Designing a nanobody against a thioredoxin-like protein from Bacillales

A glutamate on a loop of this thioredoxin-like protein from Bacillales offers a binder both a negative charge and a short hydrocarbon stem to rest against. The rest of the site is mostly helical, mixing small nonpolar side chains with charged and aromatic ones. The structures and binding changes described here all come from calculation, with no experimental measurement.

Target sequence: MEKLESVAQFARLLEENRRFFLLKHSLTCPISQAAFEEYESFANDYGEIDYYYLAVQEARPLSDHIAETFHVKHESPQAILFNQENVAWHASHWKITAETLAKAVESEI

Starting nanobody: DVQLQASGGGSVQAGGSLRLSCVASQNITLFYLMGWYRQVPGSQRERVALIHADVLLYAGSVEGRFTISRDNAKNSIYLQMNNLKPEDSAVYYCRAKDPNDYWGQGTQVTVSS

Residues are numbered sequentially along each chain, without an antibody numbering scheme. The loop glutamate is the target's Glu85, which meets the nanobody's CDR1 and CDR3, while CDR2 lies against the helix running through Val7 to Glu15. Each candidate makes one swap in the best design so far and is compared with it.

The first candidate is L33I in CDR1, where the binder's leucine packs against the target's Glu85. Predicted binding is stronger, and the swap is kept. Ile33 holds the same contact, and the binder's His52 now also touches the target's Phe10. Isoleucine branches closer to the backbone, which may seat the loop more snugly.

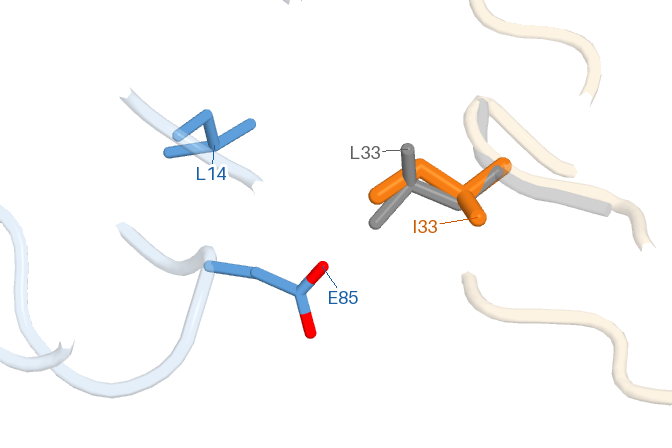
L33I beside the target's Leu14 and Glu85, with the old side chain in gray, the new one in orange and target residues in blue. Only one of the repeated predictions is pictured each time, with dashes for its possible hydrogen bonds; a bond that most other predictions lack is treated as absent in the text.

V55K changes a CDR2 valine that rests on the target's Val7, Ala8 and Ala11. The calculation strongly disfavors it and cannot place the nanobody with confidence. A long, charged lysine is probably a poor match for this patch of small nonpolar side chains.

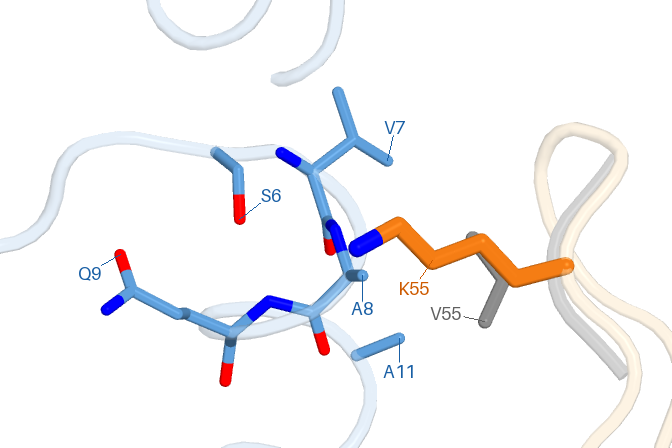
V55K laid onto the earlier design's pose, near the target's Val7, Ala8 and Ala11.

Nearby in CDR2, Leu57 lies against the target's Ala11 and Arg12, and L57Q replaces it with glutamine. The result is a large predicted loss, with no reliable binding orientation. Leucine can cover the alanine and the hydrocarbon part of the arginine, a job a polar amide probably does less well.

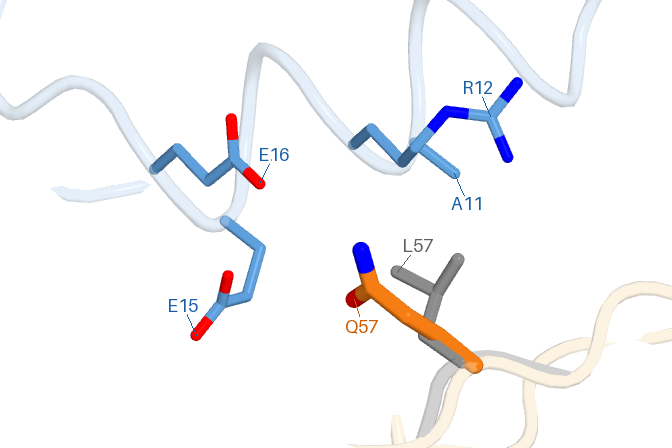
L57Q laid onto the earlier design's pose, with the target's Ala11, Arg12, Glu15 and Glu16.

H52T removes a CDR2 histidine that packs on the target's Phe10 and Ala11 and hydrogen-bonds to its His65. This candidate ranks far worse. Its placement is too uncertain to read contacts from, but threonine is plausibly too short to span the two helices as the ring does.

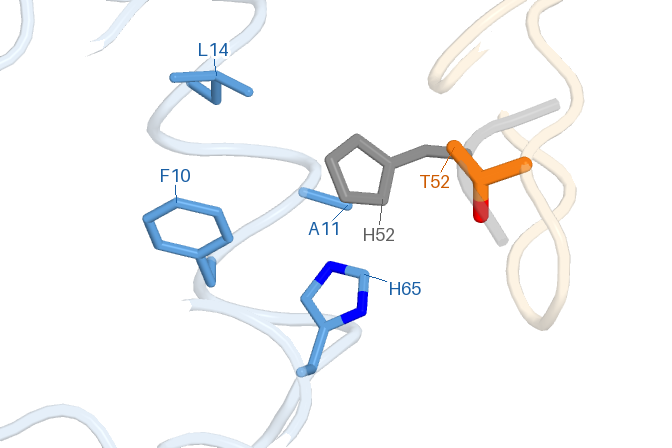
H52T laid onto the earlier design's pose, among the target's Phe10, Ala11, Leu14 and His65.

L57D puts aspartate in place of the leucine covering the target's Ala11 and Arg12. Predicted binding is much weaker, and no dependable model of the complex emerges. Although aspartate could in principle pair with Arg12, this result and the glutamine one together suggest that the position needs nonpolar packing.

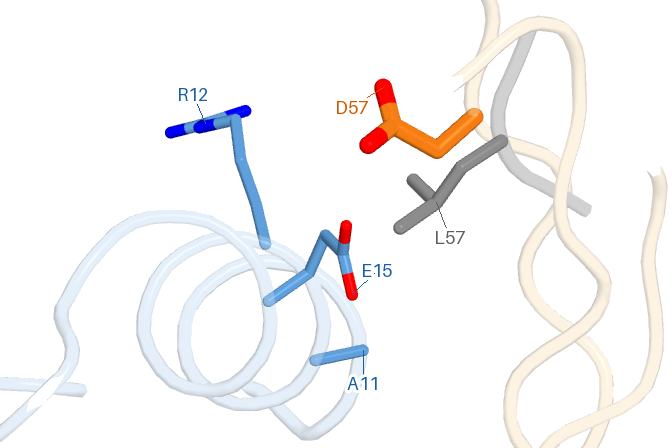
L57D with the target's Ala11, Arg12 and Glu15.

In L50T, the CDR2 leucine that packs against the target's Glu15 becomes threonine. The modelled interface improves greatly, and the swap is carried forward. Thr50 still packs on Glu15 and also hydrogen-bonds to it. Elsewhere in the binder, Ile33 reaches Glu15, framework Arg47 adds a salt bridge to Glu16, and His52 trades packing on Phe10 for packing on His65. A smaller side chain with a hydroxyl likely suits the carboxylate better and lets its neighbors settle closer.

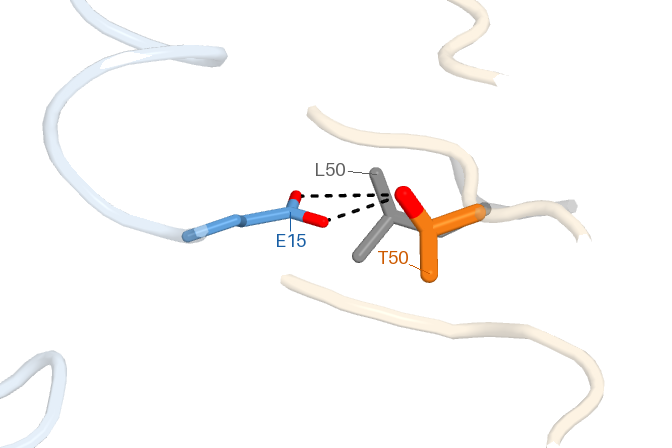
L50T next to the target's Glu15.

A53P alters a CDR2 alanine that only grazes the target's His65. It brings a large predicted loss. The nanobody shifts on the target, and Pro53 makes no lasting contact. The binder's His52 loses both its hydrogen bond and its packing with His65, and Ile33 leaves Glu15. Proline restricts the backbone and lacks an amide hydrogen, so it may distort the turn that positions His52.

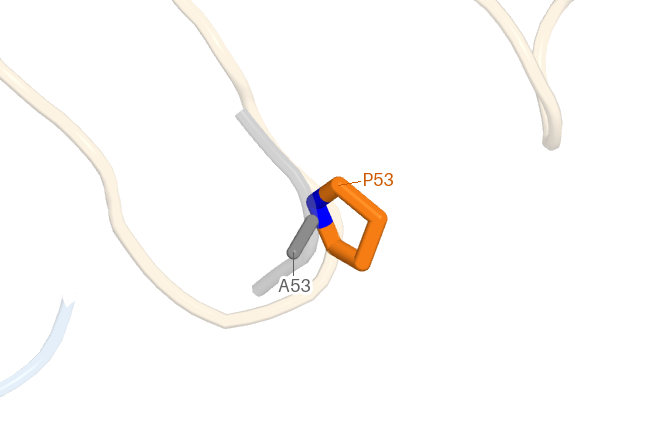
A53P with the old binder laid onto the new pose and no target residue close enough to be drawn.

I33L restores the original leucine where isoleucine now touches the target's Glu15 and Glu85. The candidate ranks far worse. Leu33 keeps only the Glu15 contact, the binder's Tyr32 and Pro99 lose their hydrogen bonds to Asn86, and His52 stops packing on His65. Isoleucine is thus preferred with either leucine or threonine at position 50, which points to its shape, since the two isomers are similarly nonpolar.

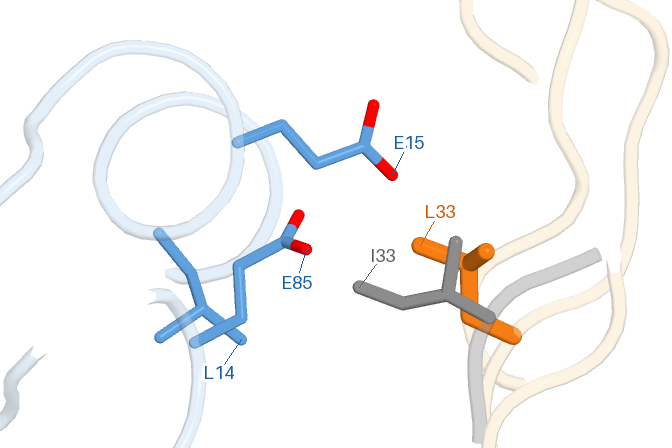
I33L among the target's Leu14, Glu15 and Glu85.

V55F brings an aromatic ring to the position where valine meets the target's Val7, Ala8 and Ala11. Predicted binding is much weaker, and the calculation finds no convincing placement. Phenylalanine keeps the position nonpolar, so its bulk is the likelier problem.

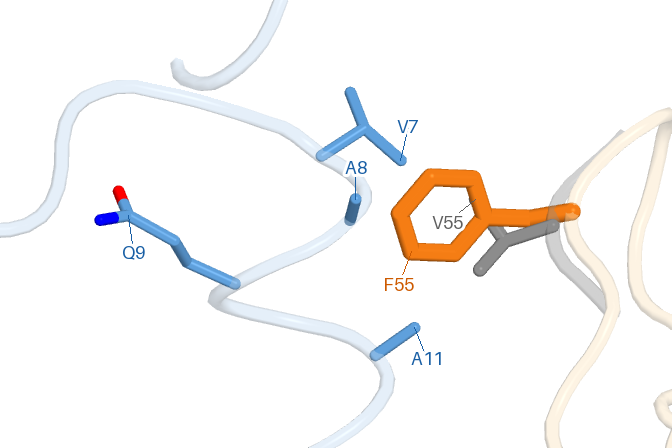
V55F laid onto the earlier design's pose, near the target's Val7, Ala8, Gln9 and Ala11.

V55L lengthens the same valine, on the target's Val7, Ala8 and Ala11, by a single carbon. This too is strongly disfavored by the calculation, leaving the orientation uncertain. Lysine, phenylalanine and leucine are all larger than valine and lack its branch next to the backbone, so a tight fit against the helix could explain all three.

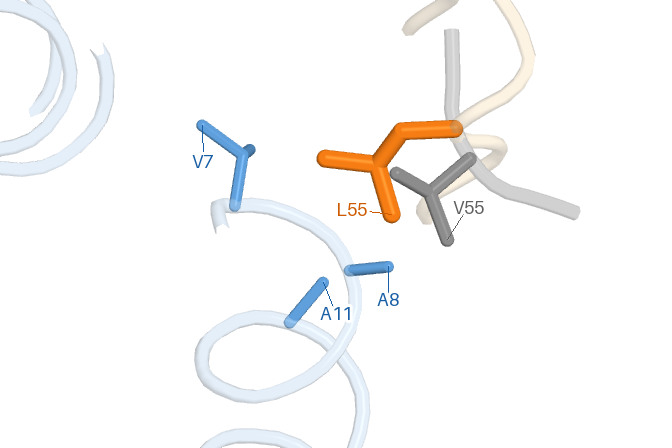
V55L with the target's Val7, Ala8 and Ala11.

M34L changes a CDR1 methionine that has no consistent contact with the target. There is a predicted gain, and this becomes the best design so far. Leu34 also stays clear of the target, and the only contact change is that the binder's Leu57 no longer packs on Glu15. The contacts do not explain the gain, though this position usually points into the nanobody core and may help support CDR1.

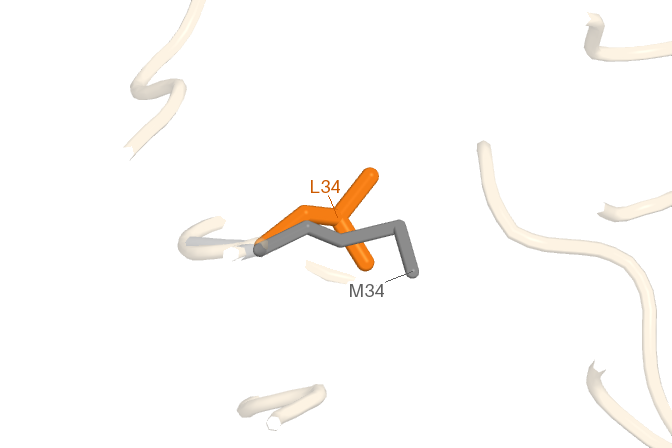
M34L, with no target residue close enough to be drawn.

I33N places a polar amide where isoleucine packs between the target's Glu15 and Glu85. The modelled interface deteriorates sharply, to the point that no placement is trustworthy. Despite the charged neighbors, this position seems to need a nonpolar side chain of the right shape against their stems.

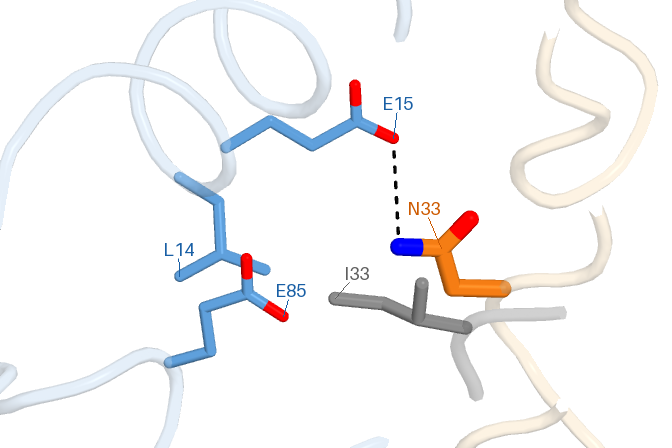
I33N among the target's Leu14, Glu15 and Glu85.

Tyr32 in CDR1 packs on the target's Thr69 and Phe70 and hydrogen-bonds to Asn86 and the backbone of Glu85. Y32H exchanges it for histidine and ranks far worse. His32 touches only Thr69, and the binder's His52 moves its packing from His65 to Phe10. The smaller ring apparently cannot cover the helix and reach the loop at once.

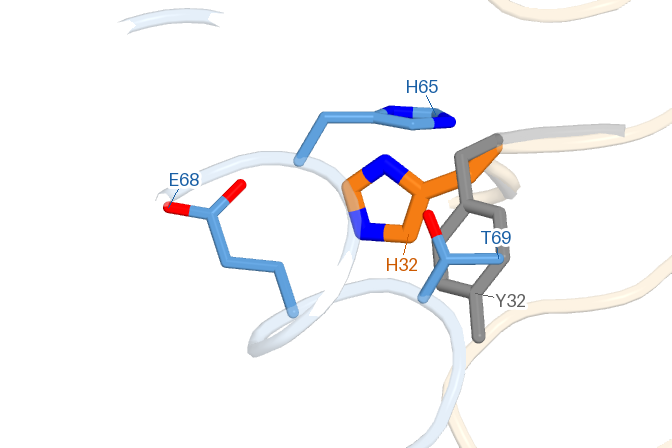
Y32H with the old binder laid onto the new pose, near the target's His65, Glu68 and Thr69.

K97R changes a CDR3 lysine that packs on the target's Glu85 and hydrogen-bonds to Asn86. Predicted binding is weaker. Arg97 keeps the packing, forms a salt bridge with Glu85 and bonds to the backbone of Gln84. However, the hydrogen bonds to Asn86 from binder positions 32, 97 and 99 all disappear, with Pro99 now just packing there. The new interactions seem not to repay the disruption around Asn86.

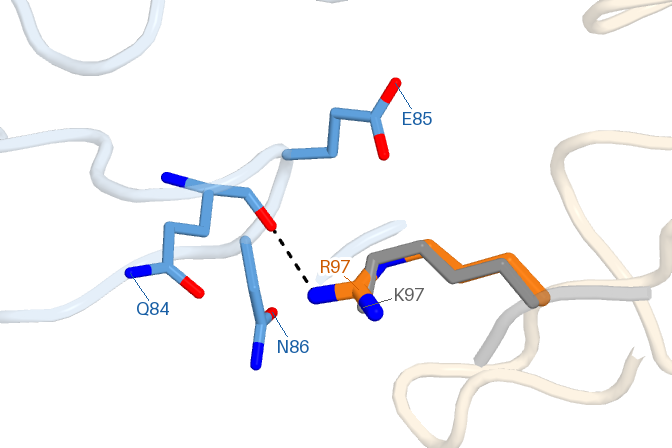
K97R beside the target's Gln84, Glu85 and Asn86.

H52T comes up again, now with Thr50 and Leu34 in the binder and with the histidine packing on the target's Ala11 and His65 and hydrogen-bonding to the latter. The outcome is a large predicted loss. Thr52 packs on Ala11 and Glu15 and bonds to Glu15, while the binder's Ala53 backbone and Asp54 take up contact with His65. Leu57 regains Glu15, but Ile33 loses it, and Arg47 loses its salt bridge to Glu16. In both backgrounds, threonine appears unable to replace the ring as a link between the helices.

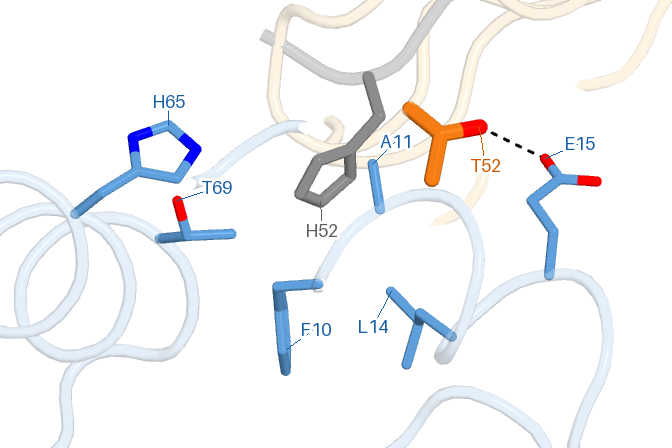
H52T among the target's Phe10, Ala11, Leu14, Glu15, His65 and Thr69.

R95L replaces the CDR3 arginine that forms a salt bridge with the target's Glu85. The calculation strongly disfavors the swap. Leu95 has no stable contact with the target, and the only addition is the binder's Leu57 packing on Glu15. Glu85 probably needs a positive partner when the nanobody covers it.

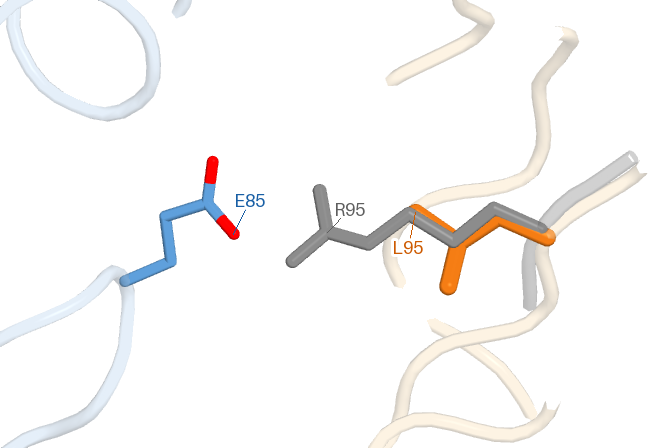
R95L with the target's Glu85.

Y32T puts threonine in place of the tyrosine that links the target's Thr69 and Phe70 to Glu85 and Asn86. Predicted binding is much weaker. Thr32 retains only Thr69, while the binder's His52 stops packing on His65 and Val55 loses Ala11. As with histidine, a shorter side chain seems unable to supply both tyrosine's broad surface and its distant hydroxyl.

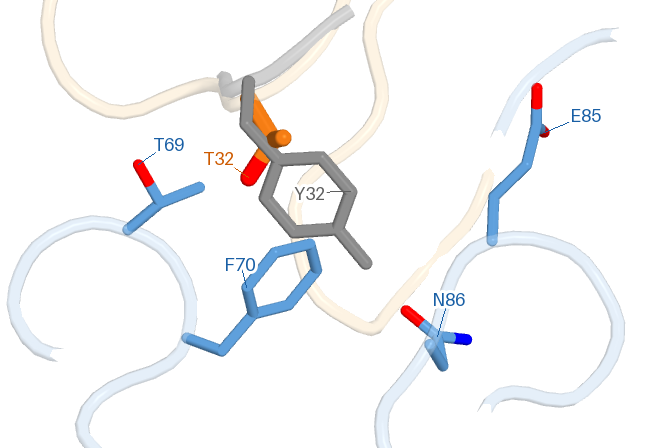
Y32T with the target's Thr69, Phe70, Glu85 and Asn86.

K97H substitutes histidine for the lysine that lies along the target's Glu85 and bonds to Asn86. It ranks worse. His97 keeps both interactions, so the contacts alone do not account for the loss. Histidine is mostly uncharged at neutral pH, but arginine also ranks lower here, so lysine's slim, flexible shape may matter along with its charge.

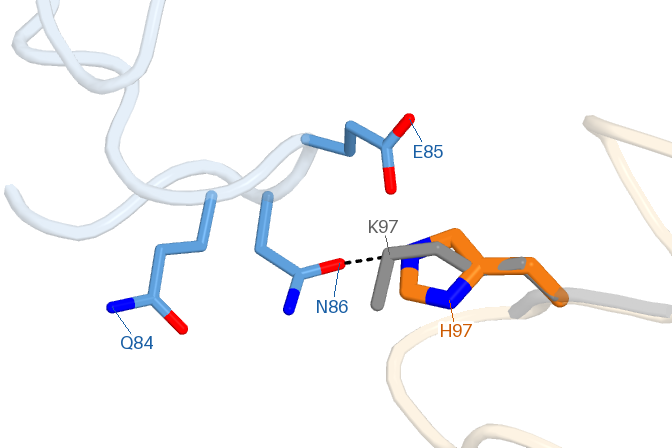
K97H beside the target's Gln84, Glu85 and Asn86.

The best design overall is L33I/M34L/L50T, which ranks far better than the starting nanobody and has a confidently predicted interface.

Final sequence: DVQLQASGGGSVQAGGSLRLSCVASQNITLFYILGWYRQVPGSQRERVATIHADVLLYAGSVEGRFTISRDNAKNSIYLQMNNLKPEDSAVYYCRAKDPNDYWGQGTQVTVSS

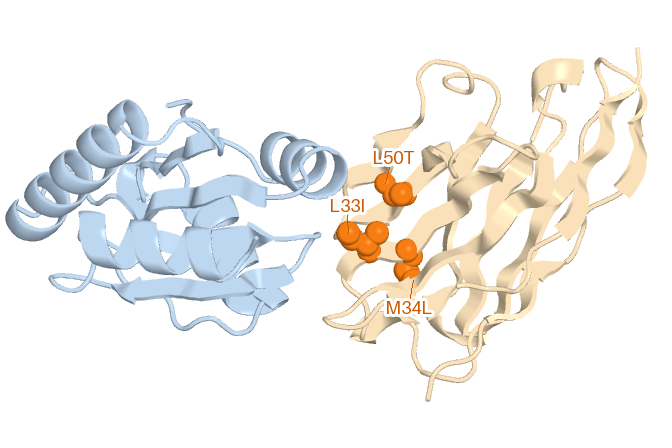
The whole final complex, with the target in pale blue, the binder in pale orange and side chains that differ from the start as orange spheres.

The predictions favor a binder that grips both the target's helices and the region around Glu85 and Asn86. In that region, they favor Arg95 for the salt bridge, Lys97 for packing and hydrogen bonding, and Tyr32 to connect it to Thr69 and Phe70, with the Pro99 backbone also bonding to Asn86. Between the target's Glu85 and Glu15, the preferred binder residue is the branched, nonpolar Ile33, with leucine next to it at position 34, away from the target.

Along the helices, the predictions favor a small hydroxyl-bearing Thr50 against the target's Glu15, a His52 ring spanning Ala11 and His65, a compact Val55 on Val7, Ala8 and Ala11, and a nonpolar Leu57 over Ala11 and Arg12. Arg47 pairs with Glu15 and Glu16, though no candidate tests it. The changes to avoid, by these calculations, are larger side chains at binder position 55, polar ones at 33 or 57, shorter ones at 32 or 52, proline at 53, loss of the charge at 95, and arginine or histidine at 97.